Student: The target is DNA polymerase subunit beta from Alphaproteobacteria.

Target sequence: MIDERNIQQIGTLLAEAIGPSRIILFGSFARGDAREESDLDLLVVEPAVENRVREITRLQQLLRPLRIPVDLLVCSVAEMEERRTYSSGAIYWALQEGRIIHDSLG

Starting minibinder: SEEDEELQEVLRLARRKLKRLARRYKEAKVFLRILDEVERLAREGKLSLEAAYNFYEYIMYYGYELEEEEEKEEEQ

The predicted pose of the binder on its target:
């Protein structure tokens, strides 16, 4: 059901709502072994994030009309740089193995 | 309050993810029972927003790990 066009559409919608950002696809869709029931897992990197939960909520509400099951993580650039050196956690693995679908951080 | 709304949303997102994982991976069902207890703590005012978010982030990682293990088994 979810295909590459849907993925790019989601990336575009998120980028328009955020501005400068990096959007990273990880999990089964990034590996190419997604199934019909797989969620679309995205890490959103923003220059600064004052409240992670409020931002996730805002972005989830933006995506709701698409009726696509998207799971989001949000971090700042500073957190991204810190997490690169950790050897565990979803953000670490998204950074190591994910596919960048949008990058306007510069 | 705003923080209470944010807490409930984080737990809803975690439950949504776990329900989908539990349909594919039987072992994920234990985390649905754990989430029931986490939600009870939240109703009792004993769960911080940070703790709820850390649980959600862990569930995202757990899902990644389950899919990774399935892929390795298929390659063998």

Tutor: Every structure and outcome here is predicted; nothing comes from measurement.

Student: How is the thermodynamic favourability of binding affected by the binder edits p.Arg23Val + p.Met60Trp?

Tutor: It is predicted to fall sharply. Binder position 23 makes no lasting contact either way. Met60, on the binder's third helix, rests against target Asp41, Asp71 and Leu73. Tryptophan also reaches target Phe26, Leu72 and Ala90, but hydrogen bonds to target Ser28 and Ser38 disappear, perhaps because its bulk shifts the binder. The start remains the working design.

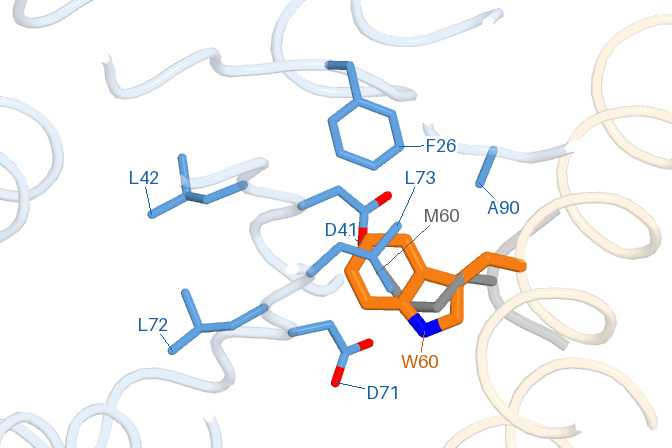
The edit p.Met60Trp beside target Phe26, Asp71 and Leu73, with the old side chain gray, the new one orange and target residues blue. Throughout, dashed lines are the polar contacts of just the one model drawn; the text goes by what most predictions agree on, which may be fewer bonds.

Student: Is the p.Met60Ile + p.Glu74Arg variant worse at binding than the working design?

Tutor: No, it is predicted to be better, and both edits are kept. Binder Ile60 still touches target Asp71 and Leu73 but leaves Asp41. Binder Arg74 lies against target Arg35, replacing a salt bridge with like charges. Isoleucine's compact, branched shape may fit better, though neither edit is tested alone.

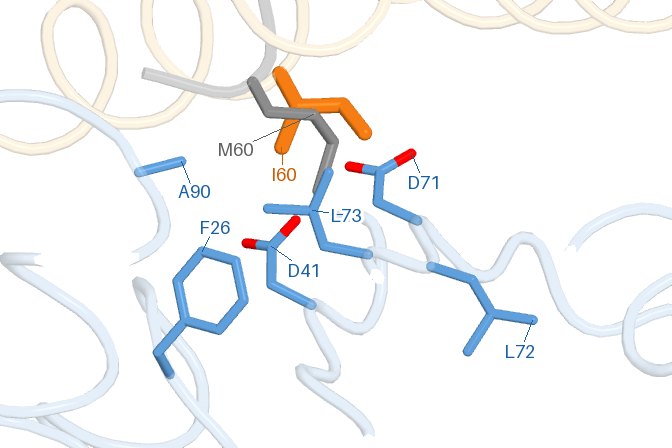
The edit p.Met60Ile beside target Asp41, Asp71 and Leu73.

Student: Would p.Glu9Lys + p.Arg24Phe be preferred for engaging the target?

Tutor: No, the working design is expected to bind better. On the binder's first helix, position 9 keeps touching target Thr57, and position 24 stays against target Glu37 while escaping repulsion from target Arg35. A hydrogen bond to target Ser28 goes, but the local contacts don't explain the decline.

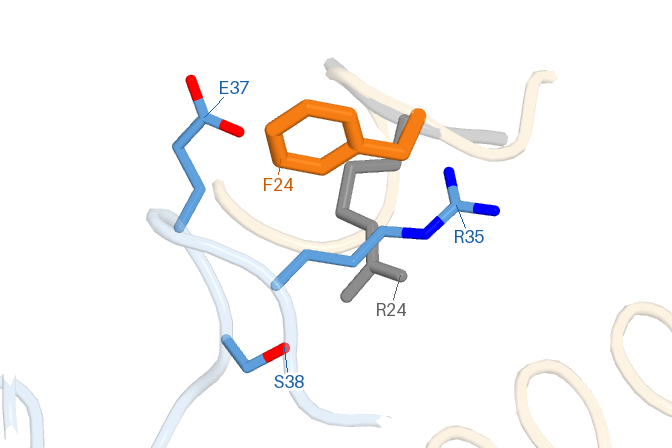
The edit p.Arg24Phe near target Arg35 and Glu37.

Student: Give a verdict on p.Glu6Asn + p.Tyr53Glu: tighter, looser, or same binding?

Tutor: About the same, as modelled, so neither is adopted. Binder position 6 loses its salt bridge to target Arg54. Binder position 53 gains one to target Arg52 but gives up aromatic packing against target Ile56. These changes may cancel.

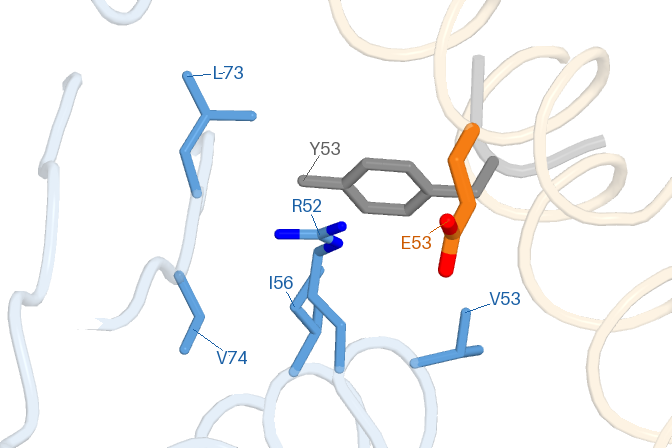
The edit p.Tyr53Glu near target Arg52, Val53 and Ile56.

Student: Statement: p.Glu6Lys + p.Glu70Arg would impair recognition of the target. True?

Tutor: True, predicted recognition suffers badly. Binder Glu6 hydrogen-bonds to target Asn51 and pairs with target Arg54; lysine loses both interactions and puts a positive charge beside that arginine, a plausible penalty. Binder position 70 loses only a glancing contact with target Arg35.

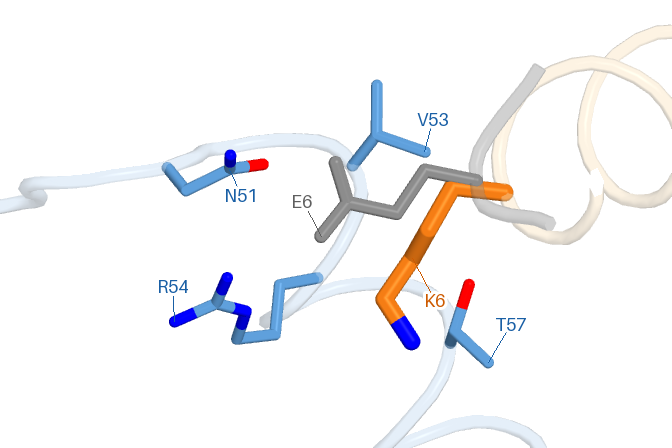
The edit p.Glu6Lys near target Asn51 and Arg54.

Student: How does the favourability of binding respond to p.Glu57Gln + p.Tyr64Arg?

Tutor: It goes down in the prediction. Neutral binder Gln57 cannot keep the salt bridge to target Arg83. Binder Arg64 pairs with target Glu97 and still touches Trp93, but loses the ring's packing against target Phe26 and Gly27 and approaches the target's positive Arg31. Either edit could be costly.

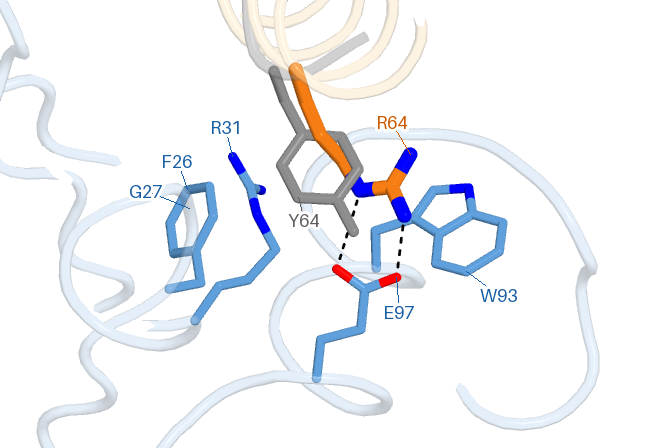
The edit p.Tyr64Arg among target Arg31, Trp93 and Glu97.

Student: Is p.Ile60Tyr + p.Glu71Pro worse at binding than the working design?

Tutor: Yes, it is predicted to be far worse. No reliable bound arrangement emerges, so explanations are tentative: tyrosine may crowd target Asp71 and Leu73, and proline may disrupt the binder's third helix.

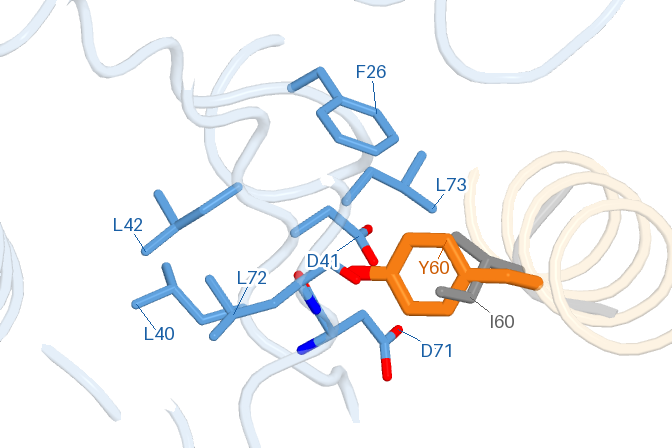
The edit p.Ile60Tyr, laid onto the earlier pose, near target Asp71 and Leu73.

Student: Would p.Val10Leu + p.Glu71Ala be preferred over the working design?

Tutor: Yes, its computed binding is better, and it becomes the working design. Binder Val10 only grazes target Val53, whereas the longer leucine packs against it. Binder Ala71 still touches target Asp33 without opposing its charge, and binder Glu70 takes over the salt bridge to target Arg35. Both edits may help.

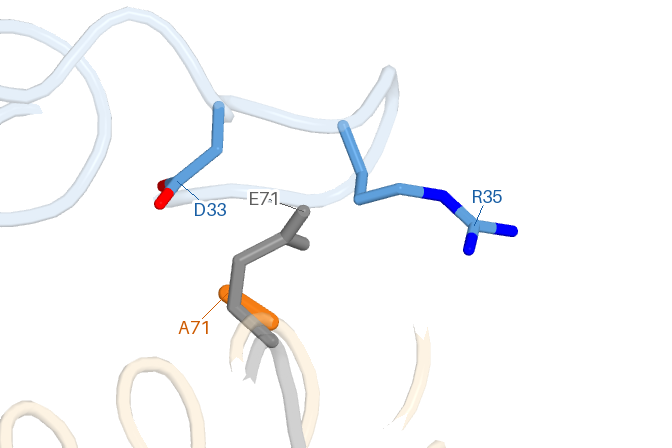
The edit p.Glu71Ala beside target Asp33 and Arg35.

Student: Your verdict on p.Glu57Asn + p.Tyr61Phe: tighter, looser, or the same?

Tutor: Looser, by prediction. Binder Asn57 loses the salt bridge to target Arg83 and hardly reaches target Leu73. Binder Phe61 keeps target Gly89 and Ala90 but loses Trp93. Either loss could matter.

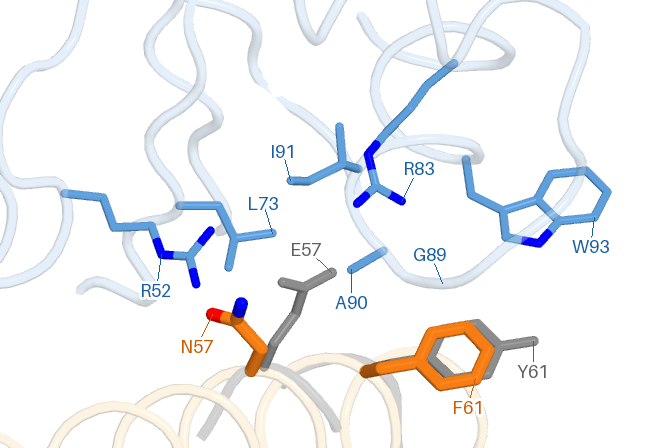
The edits p.Glu57Asn + p.Tyr61Phe near target Leu73, Arg83 and Trp93.

Student: Statement: p.Leu10Gln + p.Glu57Thr would impair recognition. True?

Tutor: True, the predicted damage is severe, and the binder cannot be placed with confidence. Presumably polar glutamine suits target Val53 poorly, while threonine lacks the charge to pair with target Arg83.

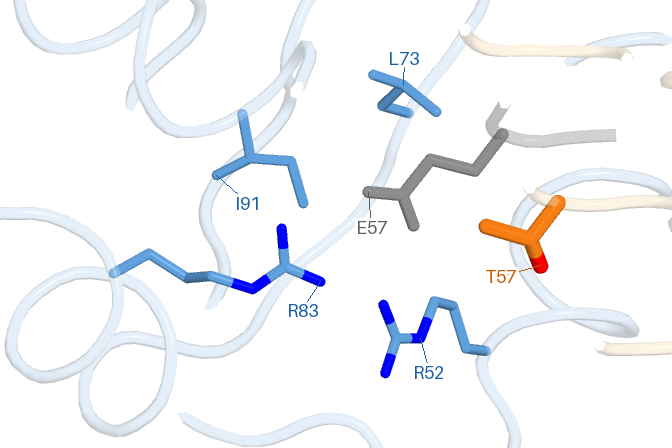
The edit p.Glu57Thr, laid onto the earlier pose, near target Leu73 and Arg83.

Student: How is binding favourability affected by p.Glu67Asp + p.Glu68Gln?

Tutor: It is essentially unchanged in the model, and the working design stays. The shorter binder Asp67 loses hydrogen bonds to target Ser28 and Ser38 but avoids target Asp41. Binder Gln68 still touches target Arg31 and no longer repels target Glu97. Less repulsion may offset the lost bonds.

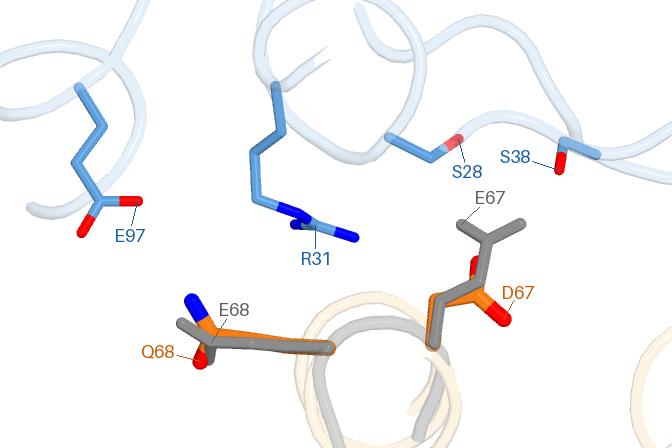
The edits p.Glu67Asp + p.Glu68Gln near target Ser28, Arg31, Ser38 and Glu97.

Student: Is p.Arg24Lys + p.Ile60Asn worse at binding the target?

Tutor: Yes, much worse, as computed. Binder Lys24 loses touch with target Glu37, and binder Asn60 keeps only target Leu73. Hydrogen bonds to target Ser28 and Ser38 also vanish. Burying a polar amide may cost more than new salt bridges elsewhere repay.

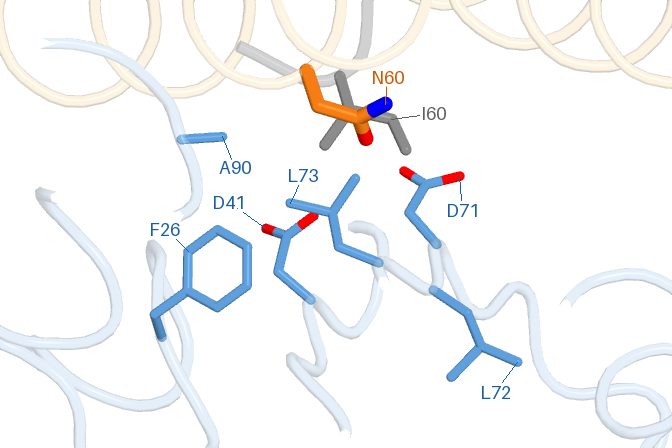
The edit p.Ile60Asn beside target Asp71 and Leu73.

Student: Would p.Leu10Ala + p.Ile60Asn be preferred for engaging the target?

Tutor: No, the working design is predicted to bind far better. Binder Ala10 scarcely reaches target Val53, and binder Asn60 only brushes its neighbours. Both asparagine variants fare badly, suggesting position 60 needs a hydrophobic side chain, though each carries another edit.

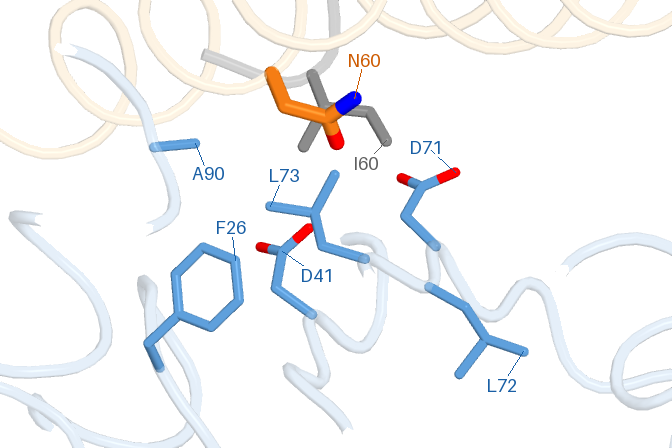
The edit p.Ile60Asn among target Asp41, Asp71, Leu73 and Ala90.

Student: Tighter, looser, or the same with p.Glu6Phe + p.Lys17Thr?

Tutor: Looser, in the model. Binder Phe6 lies against target Val53, Arg54 and Thr57 but forfeits the salt bridge to Arg54. Binder Thr17 offers a hydrogen bond to target Asp71 where lysine bridged both Asp39 and Asp71. Added packing apparently cannot replace those charge pairs.

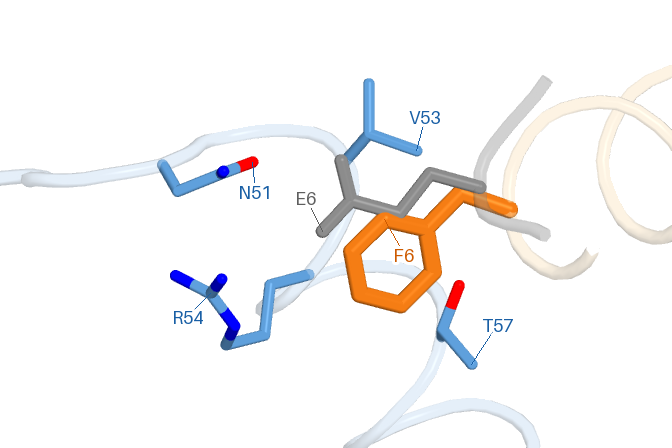
The edit p.Glu6Phe near target Val53, Arg54 and Thr57.

Student: Statement: p.Leu10Ser + p.Tyr56Phe would impair recognition. True?

Tutor: True, recognition is expected to drop steeply. Small, polar binder Ser10 loses most contact with target Val53. Binder Phe56 lacks the hydroxyl that bonds to the backbone of target Leu72, and its packing moves from target Ile56 to Leu73.

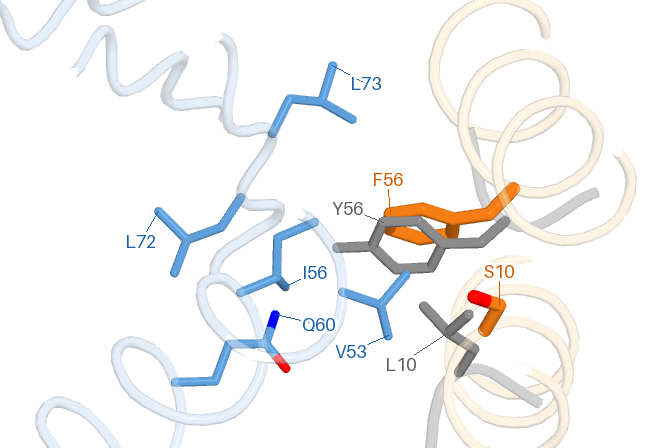
The edits p.Leu10Ser + p.Tyr56Phe near target Val53, Ile56 and Leu72.

Student: What happens to binding favourability with p.Tyr56Phe + p.Glu68Asp?

Tutor: It is computed to go down. Binder Phe56 again loses the bond to target Leu72, while binder Asp68 gains a salt bridge to target Arg31. The repeated decline suggests the hydroxyl matters, and its smaller size hints that binder Ser10 adds harm in the previous variant.

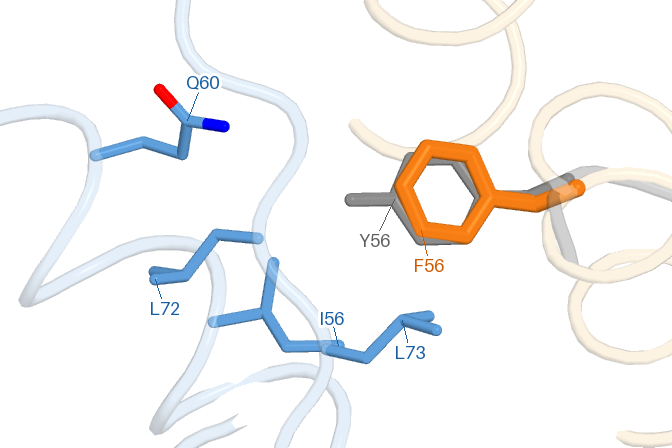
The edit p.Tyr56Phe beside target Ile56, Leu72 and Leu73.

Student: Is p.Lys17Tyr + p.Ile60Met worse at binding than the working design?

Tutor: Yes, far worse by prediction. Binder Tyr17 touches target Asp71 but loses the salt bridges to it and target Asp39. Binder Met60 has the same partners as isoleucine. The lost charge is a plausible cause, though methionine's flexibility may contribute.

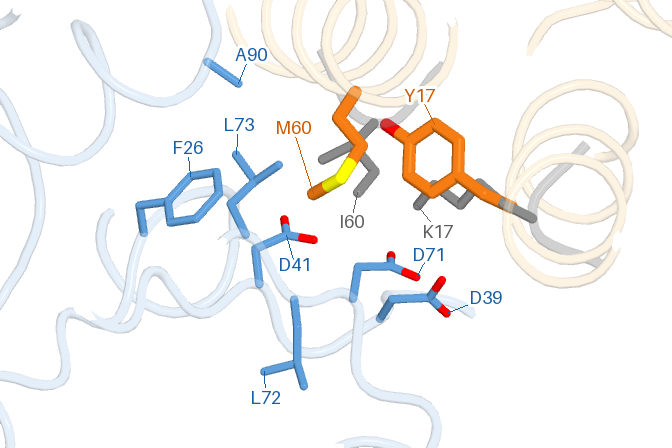
The edits p.Lys17Tyr + p.Ile60Met near target Asp39, Asp71 and Leu73.

Student: Would p.Glu57Tyr + p.Glu67Asp be preferred over the working design?

Tutor: No, its modelled binding is much weaker. Binder Tyr57 gains hydrogen bonds to the backbone of target Ala90 and Ile91 but abandons target Arg83. Binder Asp67 again loses its serine bonds. That edit is tolerated alongside p.Glu68Gln, so suspicion leans toward position 57, without proof.

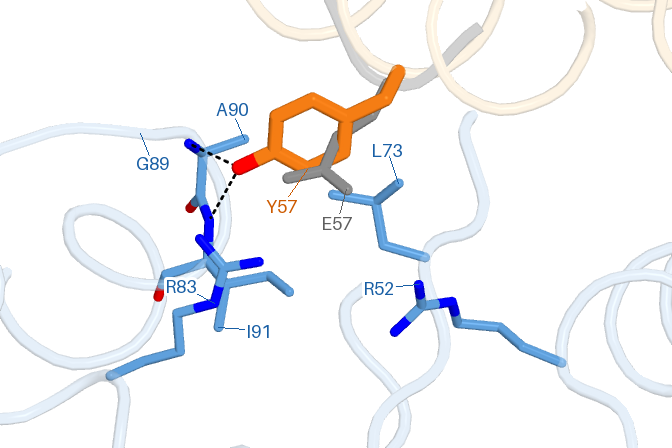
The edit p.Glu57Tyr near target Arg83, Ala90 and Ile91.

Student: Give a verdict on p.Arg16Ala + p.Glu68Lys: tighter, looser, or same binding?

Tutor: Tighter, as predicted, and both edits are kept. Binder Arg16 only skims target Gln60 and Val70, so alanine gives up little. Binder Lys68 stays against target Arg31 and turns repulsion from target Glu97 into a salt bridge. That could explain the gain, although the edits are not separated.

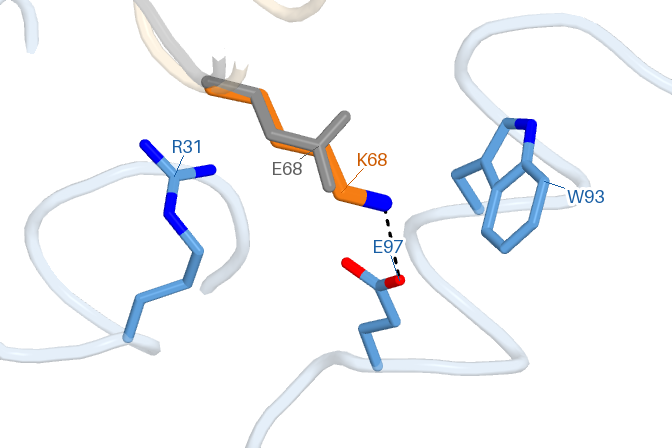
The edit p.Glu68Lys near target Arg31 and Glu97.

Student: Which design comes out best overall?

Tutor: The one carrying p.Val10Leu + p.Arg16Ala + p.Met60Ile + p.Glu68Lys + p.Glu71Ala + p.Glu74Arg. It is predicted to bind far better than the start, with a confidently modelled interface.

Final sequence: SEEDEELQELLRLARAKLKRLARRYKEAKVFLRILDEVERLAREGKLSLEAAYNFYEYIIYYGYELEKEEAKEREQ

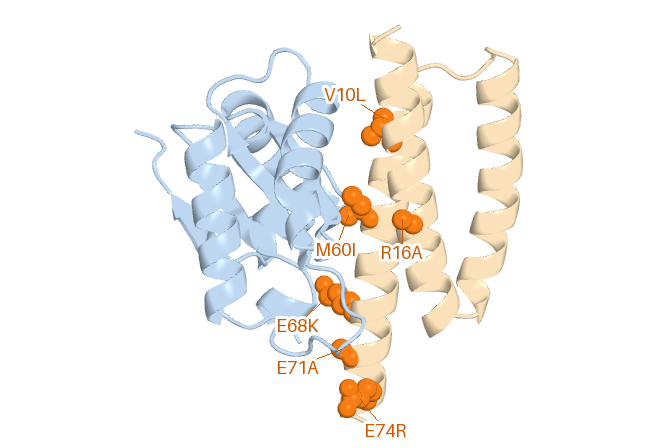
The final complex, with the target pale blue, the binder pale orange and side chains that differ from the start as orange spheres.

Student: What does this target want from a binder?

Tutor: The predictions favor snug packing flanked by matched charges, though paired edits make each position's role an inference. On the binder's first helix, they favor leucine at 10 against target Val53, glutamate at 6 for target Arg54, and lysine at 17 for target Asp39 and Asp71.

On the third helix, they favor isoleucine at 60 against target Leu73 and glutamate at 57 for target Arg83. Tyrosine suits position 56, bonding to the target backbone, and positions 61 and 64, beside target Trp93. Lysine at 68 complements target Glu97, while alanine at 71 avoids repelling target Asp33.

They argue against bulky aromatics or asparagine at binder position 60, small or polar residues at 10, removing the hydroxyl at 56, a positive charge at 6, and losing the charges at 17 or 57. Extra contacts alone do not ensure better predicted binding.